The target is cysteine dioxygenase.

Target sequence: FRYTRNLVDQGNGKFNLMVLCWGEGHGRYSSIHDHTDSHCFLKMLQGNLKETLFAWPDKKSNEMIKKSERILRENQCAYINDSIGLHRVENISHTEPAVSLHLYSPPFDTCHAFDQRTGHKNKVTMTFHSKFGIKTPFTTSGSLENN

Starting binder sequence: MKTEEEEFLAKIKLLVEFLLDAKKEHPEAREPVNEIMKMFIDASLARVDKEGFPQIIKYLEYLLKYIEQ

All structures here are predictions, and each verdict on binding is computed from them rather than measured.

## Step 1: Ile36Thr

Ile36, in the binder's second helix, lies against target Phe15, Phe41, Leu103 and Ser105. With threonine here, the modelled interface deteriorates sharply, and no reliable placement of the binder emerges. A smaller, polar side chain probably covers this largely hydrophobic patch poorly.

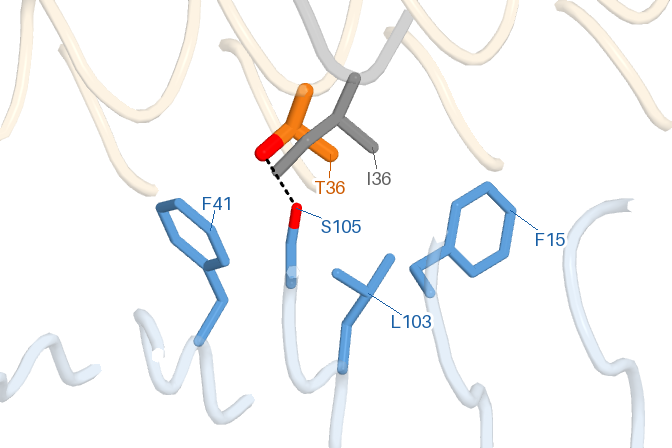
Ile36Thr beside target Phe15, Phe41, Leu103 and Ser105, with the old side chain gray, the new one orange and target residues blue. Each close-up shows one of several predicted models, with close polar atoms joined by dashes; the discussion ignores those that don't recur across predictions.

## Step 2: Leu14Tyr + Phe18Arg + Glu28Ala

In the binder's first helix, Leu14 touches target Leu101, while Phe18 nestles among target Leu17, Phe41, Leu42, Lys43, Leu101, His102 and Leu103. Glu28, in the connecting loop, meets target Tyr79. The variant scores far below the running best, and its position is uncertain. Burying arginine's charge is a plausible cause, but the three effects cannot be separated.

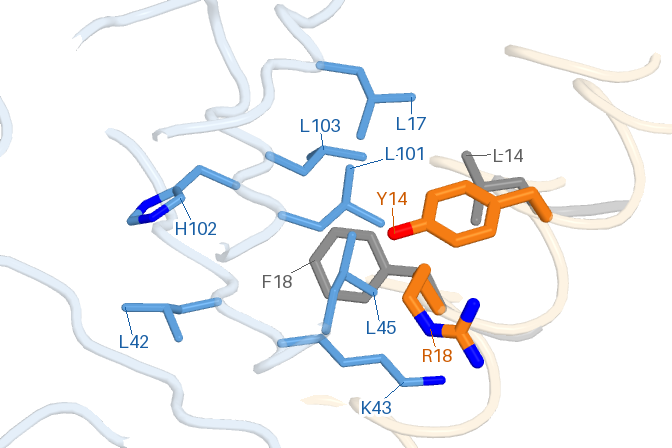
Phe18Arg and Leu14Tyr, laid onto the earlier pose, near target Leu17, Lys43, Leu101 and Leu103.

## Step 3: Phe18Ala + Asp21Asn + Glu28Asp

Binder Phe18 and Glu28 change again, along with Asp21, which forms a salt bridge with target Lys43. The modelled interface deteriorates greatly, leaving no dependable complex. Alanine would vacate the ring's site, asparagine removes a charge and aspartate shortens the reach toward target Tyr79. Any of these could contribute.

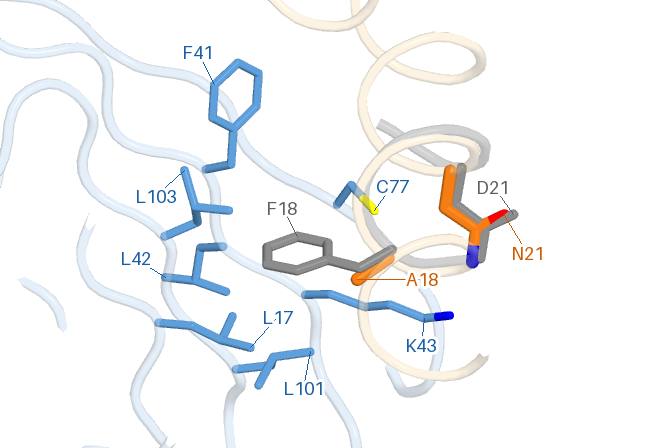
Phe18Ala and Asp21Asn, laid onto the earlier pose, near target Phe41, Lys43, Leu101 and Leu103.

## Step 4: Phe18Met

Methionine replaces the ring that sits among the target's strands. This design scores below the running best. Met18 keeps most of the old neighbors but loses target Leu17 and Leu42, and binder Lys11 loses its salt bridge with target Asp9. A flexible chain seems to fill this site less fully than a flat ring.

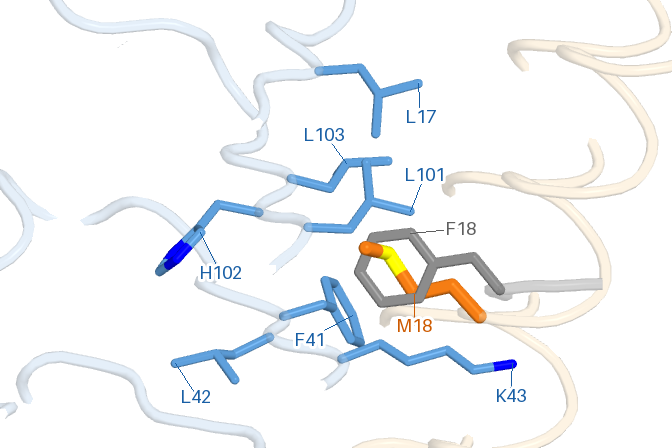
Phe18Met among target Leu17, Phe41, Leu42, Lys43, Leu101, His102 and Leu103.

## Step 5: His26Asn

His26, in the binder's loop, hydrogen-bonds to the backbone of target Cys77 and rests against Cys77, Ala78 and Tyr79. The modelled interface deteriorates with asparagine. The hydrogen bond survives, but the close packing with Cys77 goes, as does binder Leu14's contact with target Leu101. Histidine probably contributes its shape as well as its hydrogen bond.

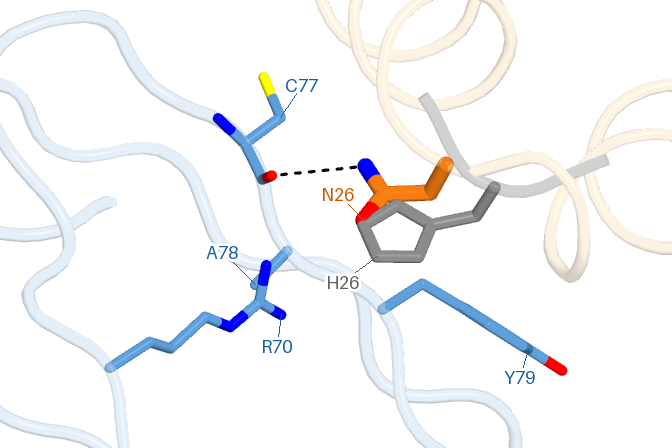
His26Asn beside target Arg70, Cys77, Ala78 and Tyr79.

## Step 6: Glu28Asp

Binder Glu28, which lies against target Tyr79, is shortened by one methylene group. The result falls far below the running best, with no trustworthy bound arrangement. Since the charge is unchanged, reach or loop conformation may matter, though one contact hardly explains so large an effect. This mutation could by itself account for step 3.

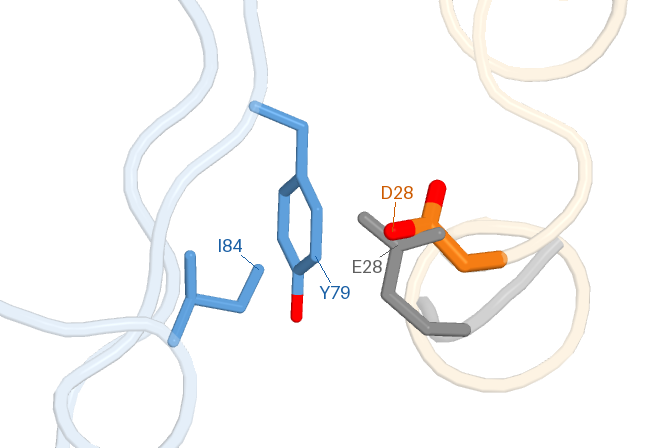
Glu28Asp near target Tyr79 and Ile84.

## Step 7: Val33Tyr + Phe40Leu

On the binder's second helix, Val33 touches target Phe41 and Phe40 touches target Phe15. The modelled interface deteriorates severely, and the binder cannot be placed with confidence. Tyrosine may be too bulky for valine's space, although the paired mutations leave the cause open.

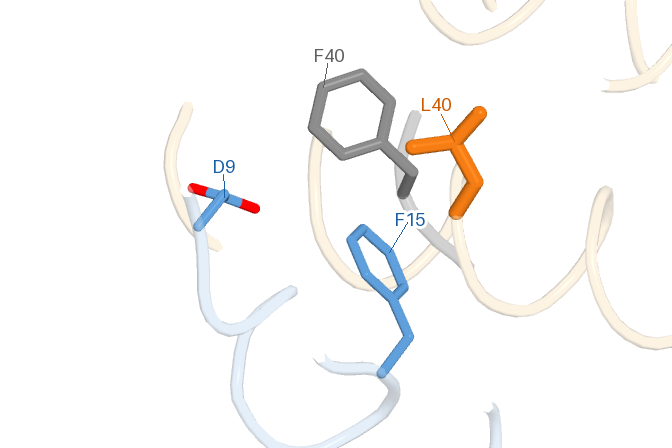
Phe40Leu near target Asp9 and Phe15.

## Step 8: Met39Lys + Ala43Ile + Ala46Glu

Farther along that helix, Met39 meets target Lys14 and Ala43 meets target Asn12, while Ala46 has no consistent partner. The variant scores above the running best, and all three mutations are carried forward. Lys39 retains the Lys14 contact, Ile43 reaches both Gly11 and Asn12, and Glu46 grazes Asn12, though binder Ile36 loses target Phe15. Fuller coverage of this target loop may explain the gain, which belongs to the set as a whole.

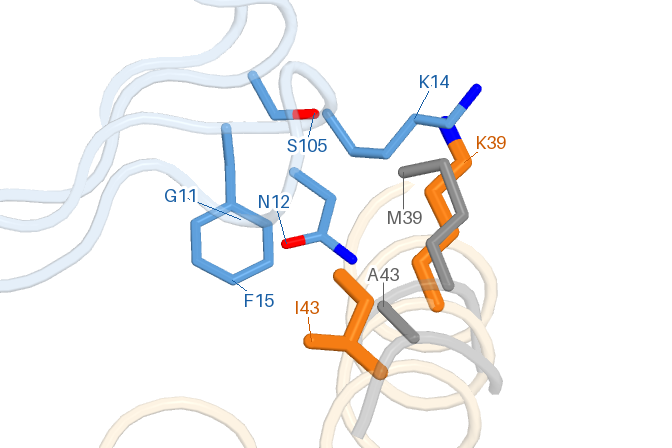
Ala43Ile and Met39Lys beside target Gly11, Asn12, Lys14, Phe15 and Ser105.

## Step 9: Val33Ile

Binder Val33, next to target Phe41, gains one carbon. The modelled interface is essentially unchanged, so the running best keeps valine. Ile33 still touches Phe41, while binder Ala22 shifts from target Phe41 to Cys77. The site apparently accommodates a slightly larger branched side chain without rewarding it.

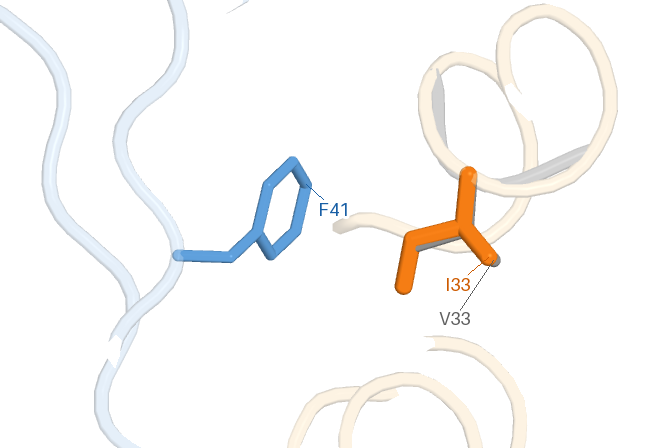
Val33Ile beside target Phe41.

## Step 10: Phe18Tyr

This mutation adds a hydroxyl to binder Phe18, whose target neighbors now also include Cys77. The design scores far below the running best and has no convincing docked position. The hydroxyl probably lacks room or a hydrogen-bonding partner, so being aromatic is not enough here.

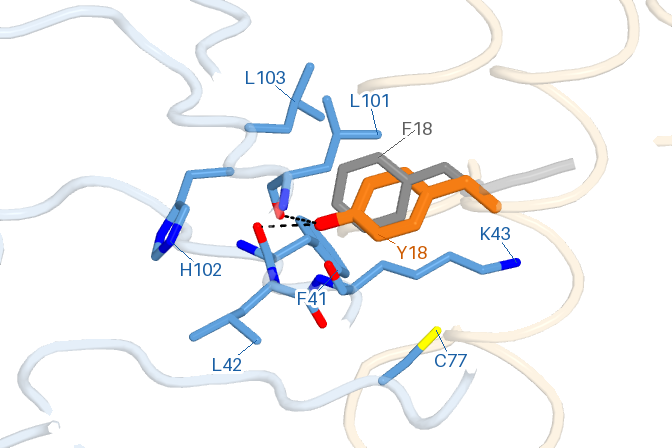
Phe18Tyr among target Phe41, Leu42, Lys43, Cys77, Leu101, His102 and Leu103.

## Step 11: Phe18Leu + His26Leu + Pro32Ser

Binder Phe18 occupies its site on the strands, His26 bonds to the target's Cys77 backbone, and Pro32 rests against target His39. Changing all three makes the modelled interface deteriorate markedly. Leu18 misses target Leu17, Leu42, Cys77 and His102, and Leu26 keeps its neighbors but loses the hydrogen bond. Ser32 gains a hydrogen bond to His39, which seems insufficient to offset those losses.

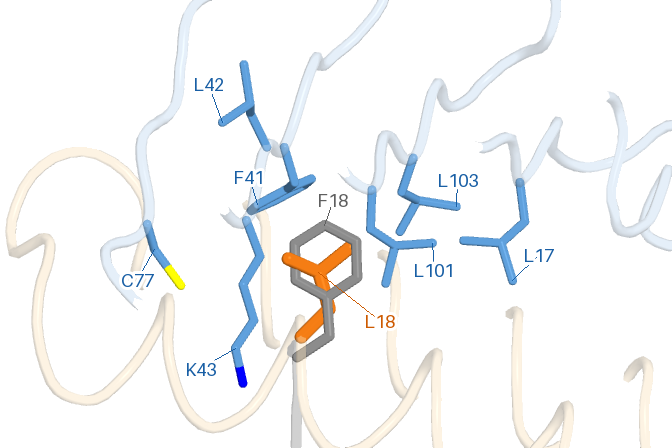
Phe18Leu among target Leu17, Phe41, Leu42, Lys43, Cys77, Leu101 and Leu103.

## Step 12: Lys11Ser + Glu28Ser + Val33Arg

Binder Lys11 forms a salt bridge with target Asp9 and a hydrogen bond to the backbone of target Val8. Glu28 and Val33 touch target Tyr79 and Phe41, respectively. The combination scores far below the running best. Ser11 has no lasting partner, Ser28 only brushes Tyr79, and Arg33 still meets Phe41. The binder shifts, and its Glu25 trades a hydrogen bond to the target's Cys77 backbone for a salt bridge with Arg70. Weaker anchoring at several points is a likely explanation.

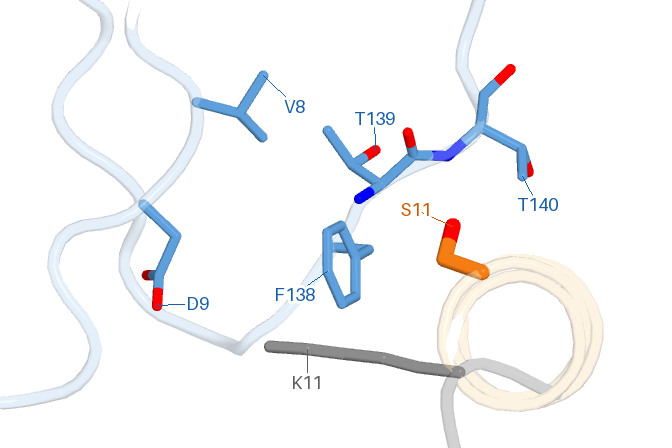
Lys11Ser near target Val8, Asp9, Phe138, Thr139 and Thr140.

## Step 13: Leu15Ile + Phe40Leu

Binder Leu15 lies against target Phe15 and Leu17, and binder Phe40 adjoins the same Phe15. The modelled interface improves, and both mutations join the running best. The new residues keep the same partners. Elsewhere, binder Leu19 and Pro32 gain target Phe41 and Ala22 gains Cys77, while Ile36 loses Leu103, suggesting subtle repacking. Because leucine is tolerated at position 40 here, Val33Tyr becomes the likelier cause in step 7.

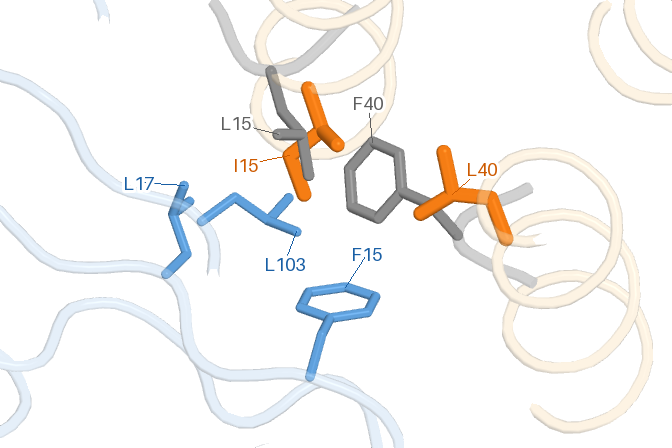
Leu15Ile and Phe40Leu beside target Phe15, Leu17 and Leu103.

## Step 14: Asp21Gly + Ala29Glu

Binder Asp21 pairs with target Lys43, and Ala29 in the loop sits against target Phe41 and Tyr79. The variant drops far below the running best. The salt bridge disappears, Glu29 touches only Tyr79, and binder His26 and Glu28 both lose that tyrosine. Glycine may loosen the helix, and glutamate may crowd the loop away from the aromatic surface, but neither is tested alone.

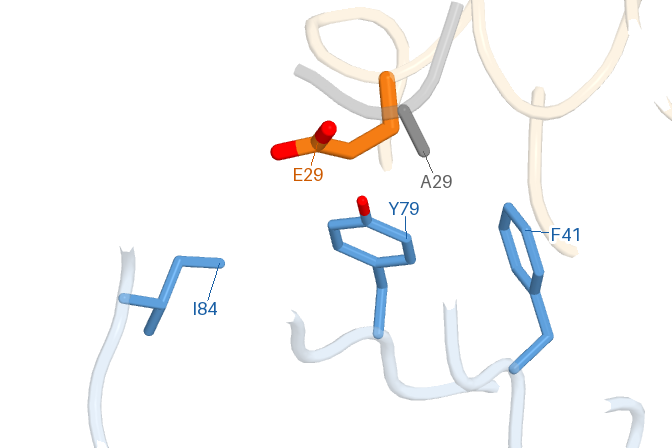
Ala29Glu near target Phe41, Tyr79 and Ile84.

## Step 15: Asp42Ala

Asp42, in the binder's second helix, makes only glancing contact with target Lys14. With alanine, the modelled interface improves, and the mutation is kept. Ala42 has no steady partner, but binder Arg47 gains a salt bridge with target Asp9 and a hydrogen bond to Asn12. Binder Ile36 regains target Leu103, while Leu19 and Pro32 lose Phe41. The benefit looks indirect, perhaps because alanine stabilizes the helix or frees Arg47 to face the target.

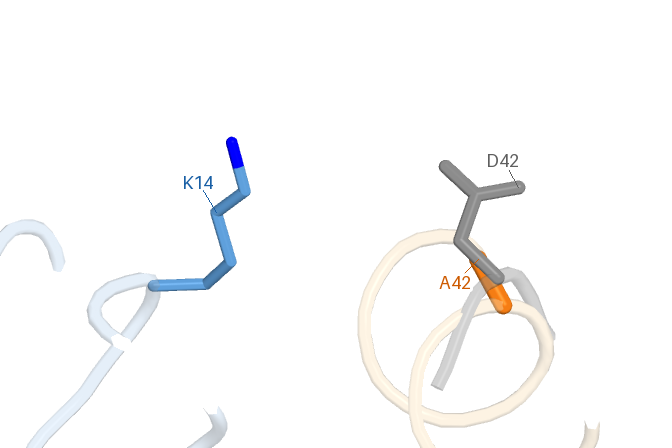
Asp42Ala near target Lys14.

## Step 16: Met1Asn + Phe18Met

Binder Met1 has no regular contact with the target, whereas Phe18 remains enclosed by its strand residues. This pair scores far below the running best. Asn1 also stays out of contact, Met18 loses target Leu17, Leu42 and His102, and binder Glu25 loses its hydrogen bond to the target's Cys77 backbone. In light of step 4, Phe18Met is the probable main cause.

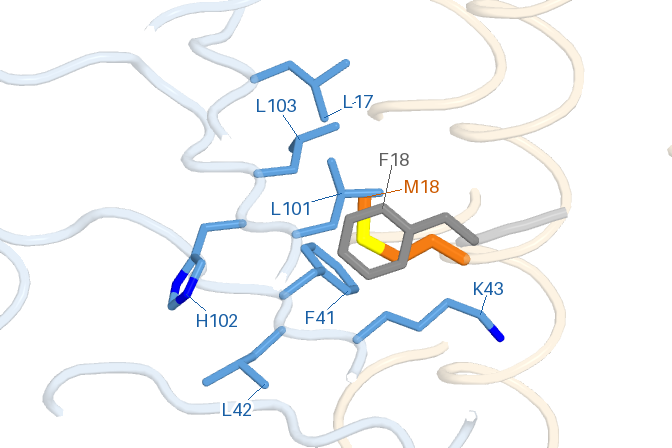
Phe18Met beside target Leu17, Phe41, Leu42, Lys43, Leu101, His102 and Leu103.

## What the target wants

The best design comes from step 15 and carries Leu15Ile + Met39Lys + Phe40Leu + Asp42Ala + Ala43Ile + Ala46Glu. It scores far above the starting binder, and its interface is predicted with confidence.

Final binder sequence: MKTEEEEFLAKIKLIVEFLLDAKKEHPEAREPVNEIMKKLIAISLERVDKEGFPQIIKYLEYLLKYIEQ

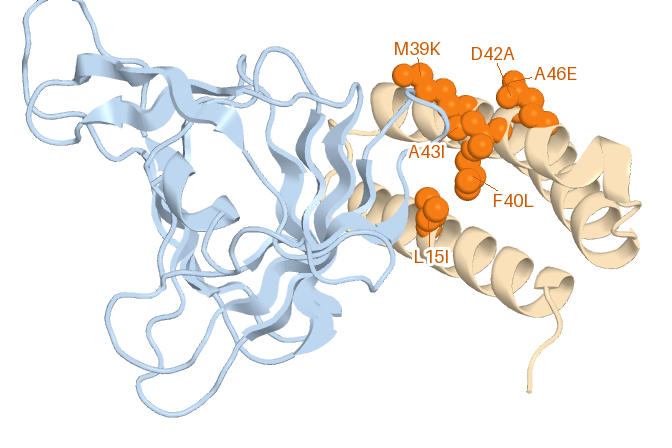
The final complex, with the target pale blue, the binder pale orange and the side chains that differ from the start as orange spheres.

The predictions favor a hydrophobic center built around binder Phe18, facing target Leu17, Phe41, Leu101 and Leu103. Every variant that replaces this ring fares worse, including the single changes to methionine and tyrosine. Around it, they favor isoleucine at binder positions 15 and 36, valine or isoleucine at 33, and the small alanine at 29, although positions 15 and 29 change only alongside others.

At the rim, the favored binder keeps His26 against the target's Cys77 backbone and a full-length Glu28 against Tyr79. Its Lys11 and Asp21 form salt bridges with target Asp9 and Lys43, though neither is tested alone. The gains come mainly with changes along the second helix, where the final design has Leu40 and Ala42 and presents Lys39, Ile43, Glu46 and Arg47 to the target loop from Gly11 to Phe15.

The predictions argue against shrinking the ring at position 18, adding polar groups to the hydrophobic center, shortening the loop side chains at 26 and 28 and, less certainly, putting bulky residues at 29 or 33.